Q: An exposed tryptophan sits just before the Cys-Gly-Pro-Cys motif of this target, a thioredoxin from Diphyllobothriidae. The binder is a nanobody, numbered sequentially along its chain rather than by an antibody scheme.

Target: MVVLKIASSEEFKEKIATGPSIVDFYATWCGPCKMLAPKLEKLAEDTKNVVFLKVDVDECEDLAQTYEVTAMPTIIGFKDGTYVNRVVGANEDQIKELLKKLTE

Starting nanobody: QVKLEESGGGLVQAGRSLRLSCAASEHLFRRYPLGWFRQAPGKERESVAVIRQSRSITSYADSVKGRFTISRDNAKKTLYLQMNSLKPEDTAVYYCAAFDHEIGEWDSWGQGTQVTVSS

Computed backbone of the complex, before any changes:
């Protein structure tokens, strides 16, 4: 769909570098992550000018460590490569608020 | 030869607390994500709380957030579930499990421990 899976730290840096982006840190063993995923795909379809990304914390352990991910899912917003804010947990309303902030 | 063994279940009044323990073999404890699942009568088994094996990253079901805490004791090779503010809806058999990345599934399970919450 439009949520892109990140395979490396290099790809991550490139994808967040310009404009607003939102990143879903998840794991395959995380039930709430699986429940959130289709909702994020729908938001990605409905949201213009925001790059939607996902990072498997087991495949990209260095990224999870860098951003101090301690609970899942964790959704982090960036603008022009700069951290904006995060949502911890599968809270769709808070994720929508983060998207509004990113598109201001 | 039991690799995951739950204990600490029982009958408890609503509003009270209970702590479940899961003894794990060393290699399951150190190598795999671990978790607590539960199955109420007539319902499918559901994930309650899960934790990563090396850096503690957790996830909780919405129904237990703020009330339950998953933790691990590396010295004792034991996984815990602290259950506070228990409700009758928490009544279930609770299972400890380990996730196998190669098959992408929770494939090692304990025998379960019953938790019954009375009003």

How do the two meet?

A: Every structure and binding effect described here is a computed prediction, not an experimental measurement. The tryptophan, Trp29, lies in a target loop, surrounded by the binder's Pro33 in CDR1, Val50 and Arg52 in CDR2, and Phe99 and Trp106 in CDR3. Arg52 also forms salt bridges with the target's Asp58 and Glu61, while binder Thr58 pairs backbone to backbone with target Thr70 and Met72. Each variant is compared with the reference, the best design so far.

Q: What does p.Val50Pro/p.Ile51Leu do in CDR2?

A: Predicted binding is sharply reduced. Val50 rests against the target's Trp29 and Ile51 grazes it, but the variant cannot be placed reliably. Proline lacks a backbone NH and may disrupt the strand, although the two substitutions cannot be judged separately.

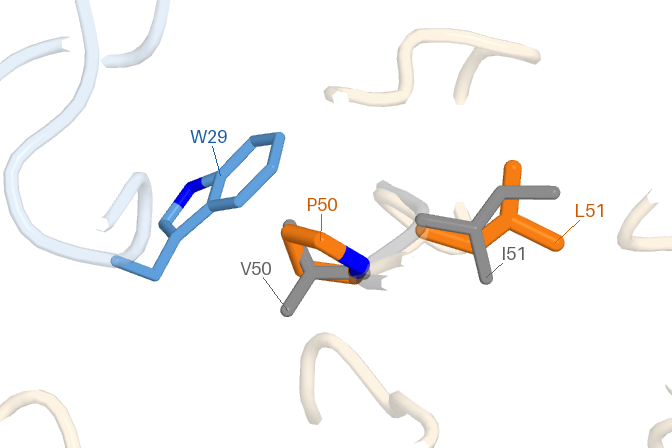
p.Val50Pro/p.Ile51Leu beside target Trp29, with old side chains in gray, new ones in orange and target residues in blue. Dashes in these pictures mark polar contacts in a single prediction; the discussion ignores those that don't recur across predictions.

Q: And p.Ser59Tyr, further along CDR2?

A: The modelled interface deteriorates greatly. Ser59 fits against the target's Cys30 and Met72, hydrogen-bonding to the Met72 backbone. With tyrosine no dependable arrangement emerges, which suggests there is too little room for a ring.

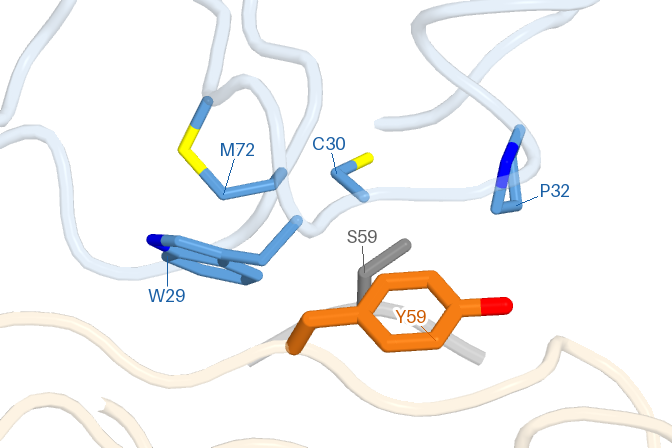
p.Ser59Tyr with target Trp29, Cys30, Pro32 and Met72.

Q: What about p.His101Tyr in CDR3?

A: Predicted binding is improved, and this variant becomes the reference. Histidine only brushes the target's Trp29 and Asp58, whereas tyrosine lies against both and hydrogen-bonds to Asp58. The longer side chain probably closes a gap, bringing a hydroxyl within reach of the carboxylate.

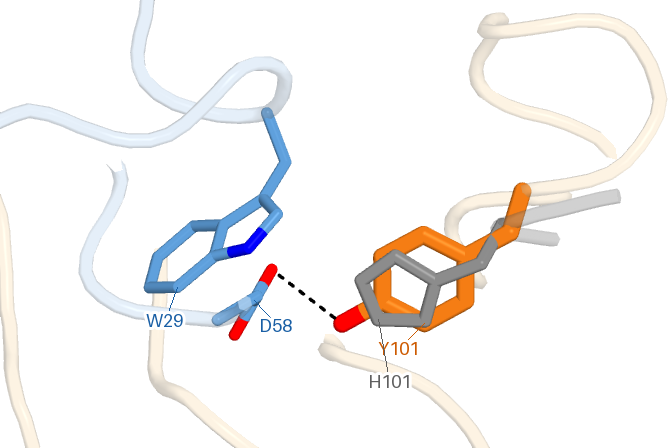
p.His101Tyr with target Trp29 and Asp58.

Q: How does p.Ser54Tyr fare in CDR2?

A: The modelled interface deteriorates. Like serine, tyrosine only skims the target's Glu61. Binder Arg52 loses its packing against Glu61, but Arg55 gains a salt bridge to it and Ile57 reaches target Trp29. These mixed changes do not clearly explain the result.

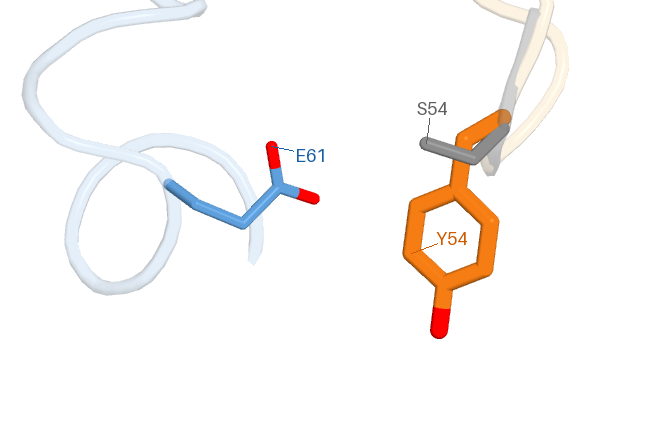
p.Ser54Tyr near target Glu61.

Q: What happens with p.Arg52Lys/p.Arg55Leu, both in CDR2?

A: The modelled interface improves, and both substitutions carry forward. Lys52 preserves the arginine's contacts with target Trp29 and Glu61, including the salt bridges to Asp58 and Glu61. Position 55 shifts from Ala64 and Gln65 to Glu61 and Gln65, along the same target helix. Binder Ser54 now hydrogen-bonds to Glu61, Ile57 touches target Val69, and Thr58 adds a hydrogen bond to the target's Thr70 backbone. Smaller side chains may let the loop settle closer, but neither substitution can be credited alone.

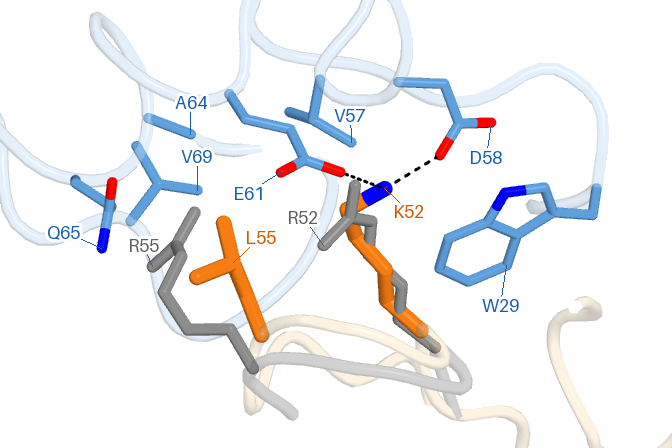
p.Arg52Lys/p.Arg55Leu with target Trp29, Asp58, Glu61, Ala64 and Gln65.

Q: And p.Tyr32Val/p.Ser54Lys, in CDR1 and CDR2?

A: Predicted binding is reduced. Position 32 makes no lasting target contact with either side chain. Lys54 replaces serine's hydrogen bond to target Glu61 with packing and a salt bridge, while binder Lys52 loses its hold on Glu61 and Ile57 gains contact with target Trp29. The salt bridge is thus moved rather than added, and either substitution could be responsible for the decline.

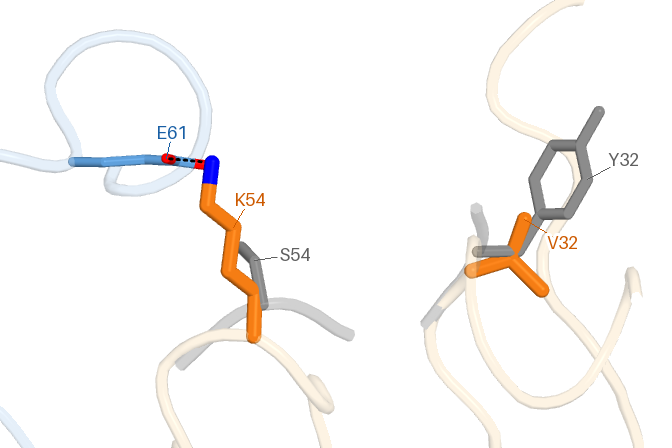
p.Tyr32Val/p.Ser54Lys, shown with target Glu61.

Q: What comes of p.Pro33Ala/p.Trp106Phe, in CDR1 and CDR3?

A: There is a large deterioration in the modelled interface. Both smaller residues still touch the target's Trp29, and binder Tyr32 gains contact with target Asp58. However, Tyr101 loses its contact with Trp29 and its hydrogen bond to Asp58, and Ser59 loses its bond to the target's Met72 backbone. The fit around the tryptophan may loosen, though this pair does not reveal which substitution matters.

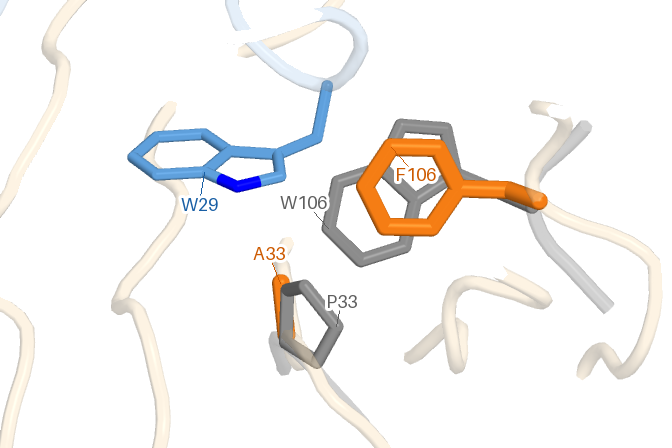
p.Pro33Ala/p.Trp106Phe around target Trp29.

Q: What does p.Tyr101Lys do in CDR3?

A: Predicted binding is greatly reduced. Tyrosine lies against the target's Trp29 and Asp58 and hydrogen-bonds to the latter, while the lysine variant finds no credible placement. A positive charge might seem to suit aspartate, but a flexible chain apparently cannot replace the ring and its hydroxyl.

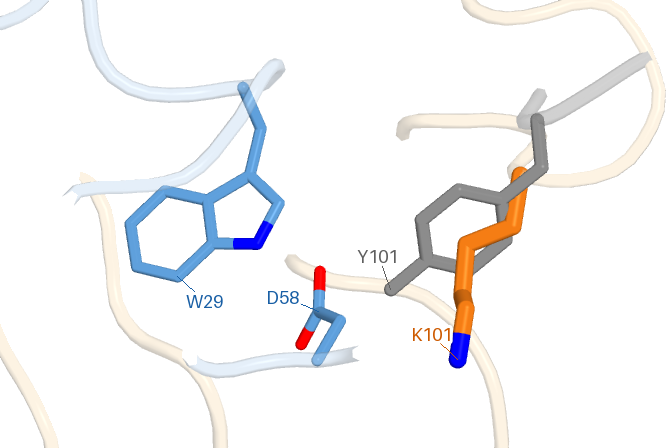
p.Tyr101Lys with target Trp29 and Asp58.

Q: And p.Tyr32Val by itself?

A: The modelled interface deteriorates. Neither side chain holds steady contact with the target, yet binder Lys52 loses its packing and salt bridge with target Glu61, and Ser54 loses its hydrogen bond there. Leu55 and Ile57 pick up the target's Val57 and Trp29, respectively. Tyr32 may therefore support the binding loops indirectly. The earlier loss at Lys52 evidently does not require a lysine at 54.

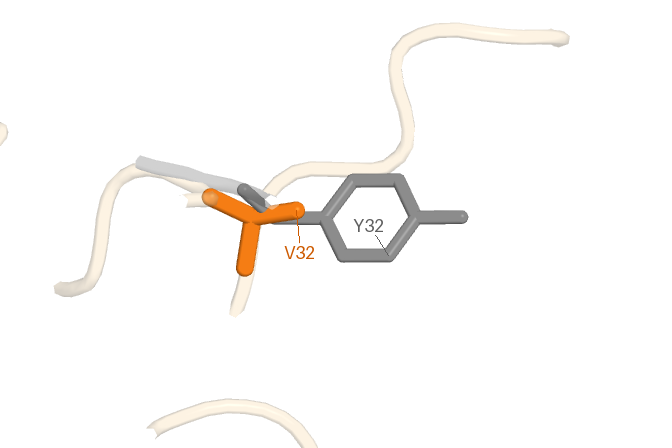
p.Tyr32Val, with no target residue close enough to be drawn.

Q: What about p.Ser54Lys/p.Tyr101Lys, in CDR2 and CDR3?

A: Predicted binding is heavily reduced. Gone are the serine and tyrosine that hydrogen-bond to target Glu61 and Asp58, and no trustworthy complex is predicted. Lys101 alone behaves the same way, so this says little about Lys54 except that it offers no rescue.

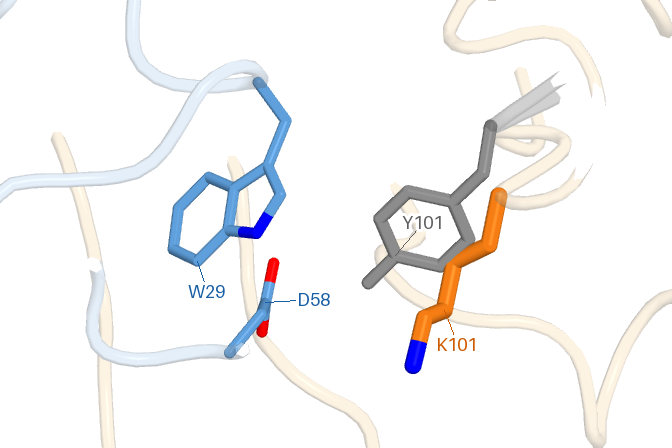
The p.Tyr101Lys substitution of this pair, with target Trp29 and Asp58.

Q: How does p.Pro33Ala/p.Ser56Gly fare, in CDR1 and CDR2?

A: The modelled interface deteriorates severely. Pro33 sits against the target's Trp29 and Ser56 grazes its Thr70, whereas the variant's position is uncertain. Both substitutions allow more backbone freedom, which may unsettle the loops. Ala33 is shared with another much poorer variant, making it a suspect without isolating it.

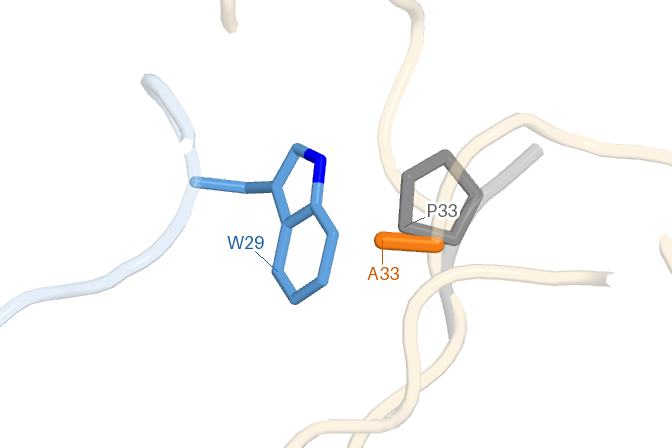
p.Pro33Ala near target Trp29, with the variant laid onto the reference's pose.

Q: What follows from p.Gly104Glu/p.Trp106Phe in CDR3?

A: Predicted binding is improved, making this the new reference. Glycine has no stable target contact, but Glu104 leans against the target's Thr28, and Phe106 keeps an aromatic ring on Trp29. Binder Ser59 gains contact with Trp29 while losing its bond to the Met72 backbone; Tyr101 leaves Trp29, and Ile57 leaves target Val69.

The added surface at Thr28 may help, though the gain belongs to the pair. Since phenylalanine is acceptable here, suspicion grows that Ala33 causes the decline in p.Pro33Ala/p.Trp106Phe.

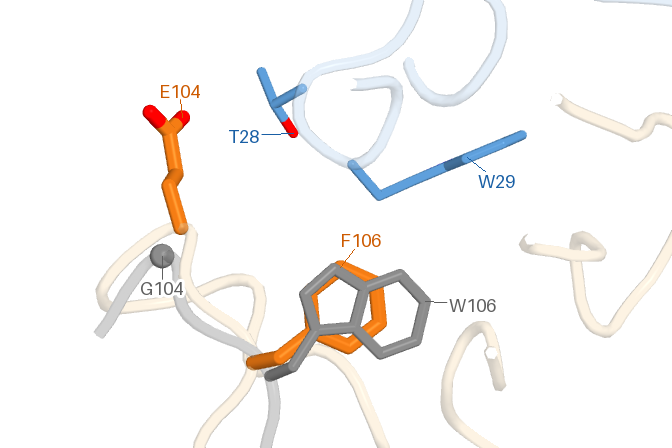
p.Gly104Glu/p.Trp106Phe with target Thr28 and Trp29.

Q: And p.Tyr32Val/p.Tyr101Lys on this reference?

A: A large reduction in predicted binding results. Position 32 stays clear of the target, and Lys101 only glances off target Asp58, without tyrosine's packing or hydrogen bond and without a salt bridge. Binder Ser54 also loses its bond to target Glu61, and Ser59 its contact with Trp29. Each substitution is unfavorable alone on the previous reference, so both may contribute.

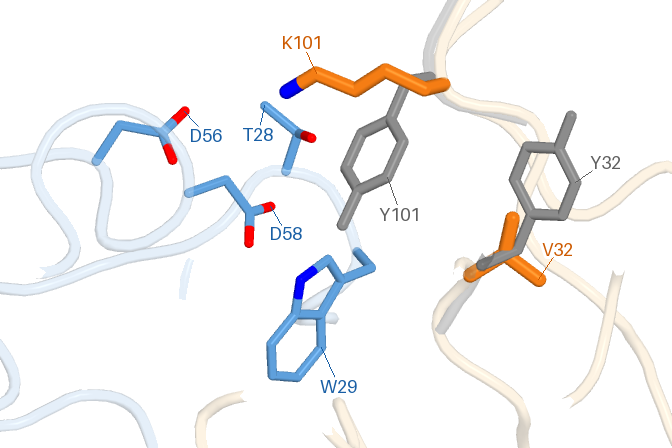
p.Tyr32Val/p.Tyr101Lys, shown with target Thr28, Trp29, Asp56 and Asp58.

Q: What does p.Ser54Gly/p.Ser59Asp do in CDR2?

A: The modelled interface deteriorates greatly. Ser54 hydrogen-bonds to the target's Glu61 and Ser59 nestles against its Trp29 and Cys30, but the variant yields no convincing arrangement. Glycine removes the hydroxyl, and aspartate puts a charge into an apparently tight, largely nonpolar spot. Either could account for the result.

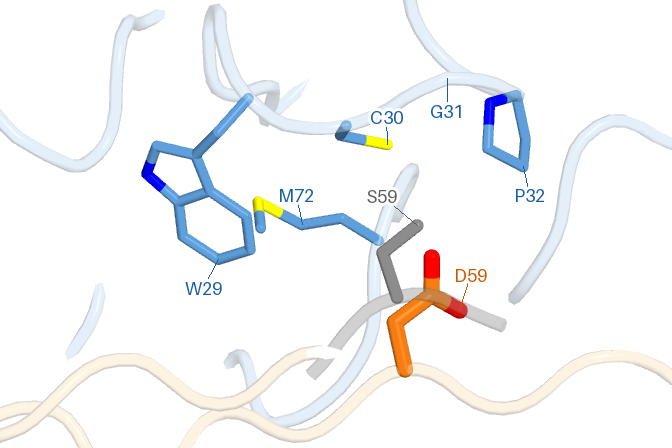
The p.Ser59Asp substitution of this pair, with target Trp29, Cys30, Gly31, Pro32 and Met72.

Q: What about p.Tyr101Trp/p.Phe106Asn in CDR3?

A: Predicted binding is much reduced. Trp101 still touches target Asp58 but makes no hydrogen bond, and Asn106 loses phenylalanine's contact with Trp29. Binder Thr58 loses one hydrogen bond to the target's Thr70 backbone, while Lys52 and Ile57 gain contacts with target Val57 and Val69, respectively. Losing the hydroxyl and the ring at 106 plausibly outweighs those gains, in unknown shares.

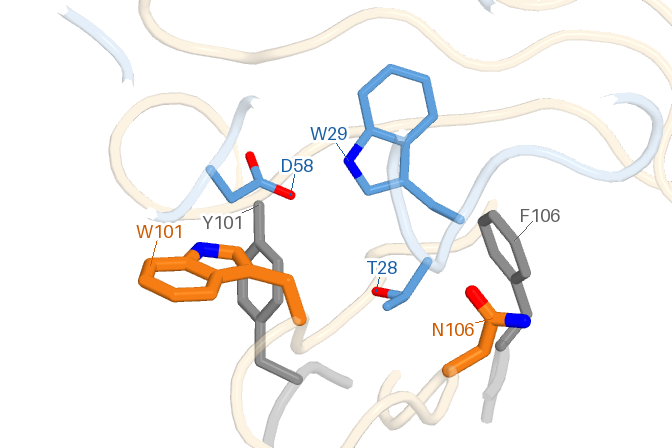
p.Tyr101Trp/p.Phe106Asn with target Thr28, Trp29 and Asp58.

Q: And p.Val50Asp/p.Phe106Val, in CDR2 and CDR3?

A: The modelled interface deteriorates drastically. Both original residues line the target's Trp29, and the variant cannot be positioned with any certainty. Burying a carboxylate beside the indole is probably costly, and valine offers less surface than phenylalanine, but their effects are not separated.

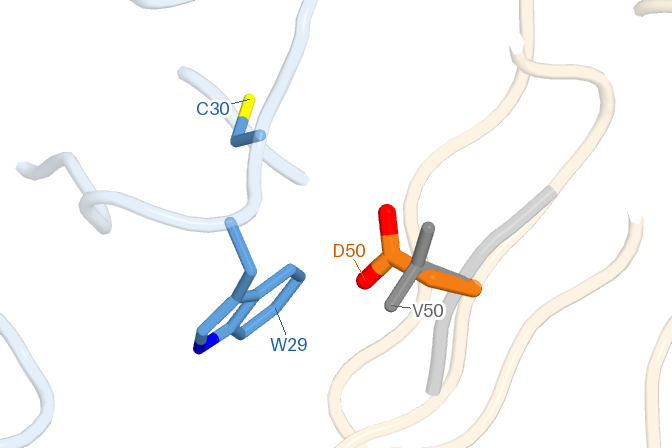
p.Val50Asp near target Trp29 and Cys30, with the variant laid onto the reference's pose.

Q: What does p.Tyr32Val alone do on the current reference?

A: Predicted binding is reduced, this time by a large margin. Position 32 again has no persistent target contact, and again binder Lys52 and Ser54 let go of target Glu61. New contacts from Leu55 to the target's Val57, and from Ile57 and Tyr101 to its Trp29, do not compensate. The repetition supports an indirect role for Tyr32, though the contacts do not show how it works.

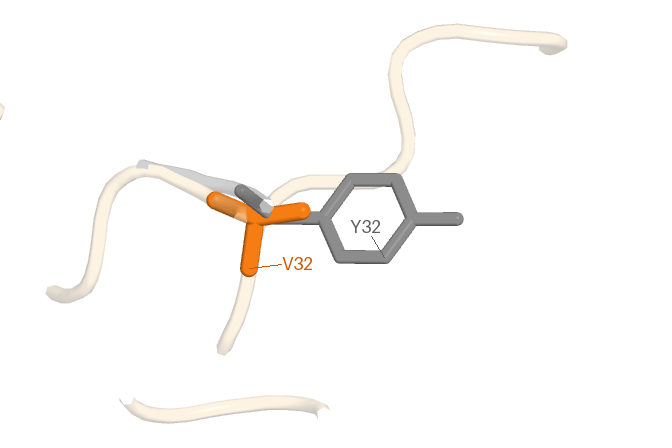
p.Tyr32Val, with no target residue near enough to appear.

Q: Which design is best overall?

A: The one carrying p.Arg52Lys/p.Arg55Leu/p.His101Tyr/p.Gly104Glu/p.Trp106Phe. Its predicted binding is greatly improved over the start, and its interface is modelled with confidence.

Final nanobody: QVKLEESGGGLVQAGRSLRLSCAASEHLFRRYPLGWFRQAPGKERESVAVIKQSLSITSYADSVKGRFTISRDNAKKTLYLQMNSLKPEDTAVYYCAAFDYEIEEFDSWGQGTQVTVSS

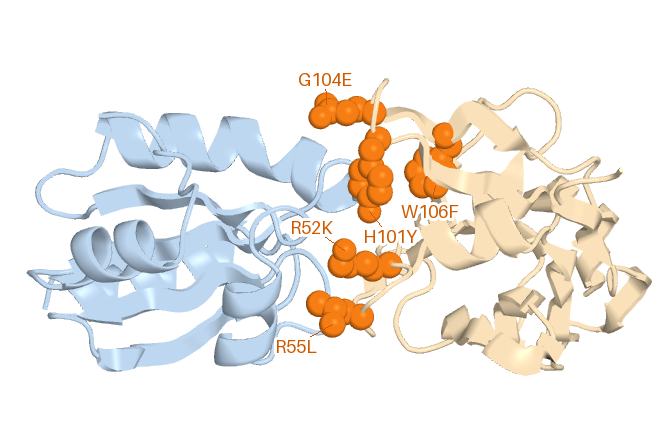
The whole final complex, with the target pale blue, the binder pale orange and side chains that differ from the start as orange spheres.

Q: What does this target want from a binder?

A: The predictions favor a mostly nonpolar cradle for the target's Trp29, built from the binder's Pro33, Val50, Phe99, an aromatic ring at 106 and the side chain of Lys52. A small, neutral Ser59 fits beside target Cys30, and Glu104 extends the contact to Thr28.

At the target's acidic patch, they favor a positive residue at 52 bridging Asp58 and Glu61, serine at 54 bonding to Glu61, and tyrosine at 101 bonding to Asp58. Binder Leu55 lies along the target helix at Glu61 and Gln65, Ile57 covers target Val57, Thr70 and Met72, and Thr58 pairs with the backbone of Thr70 and Met72. Tyr32 is worth keeping despite having no steady contact.

Single substitutions argue against tyrosine at 54 or 59, lysine at 101 and valine at 32. With less certainty, because they appear only in pairs, the predictions also disfavor alanine at 33, proline or aspartate at 50, aspartate at 59 and loss of the ring at 106.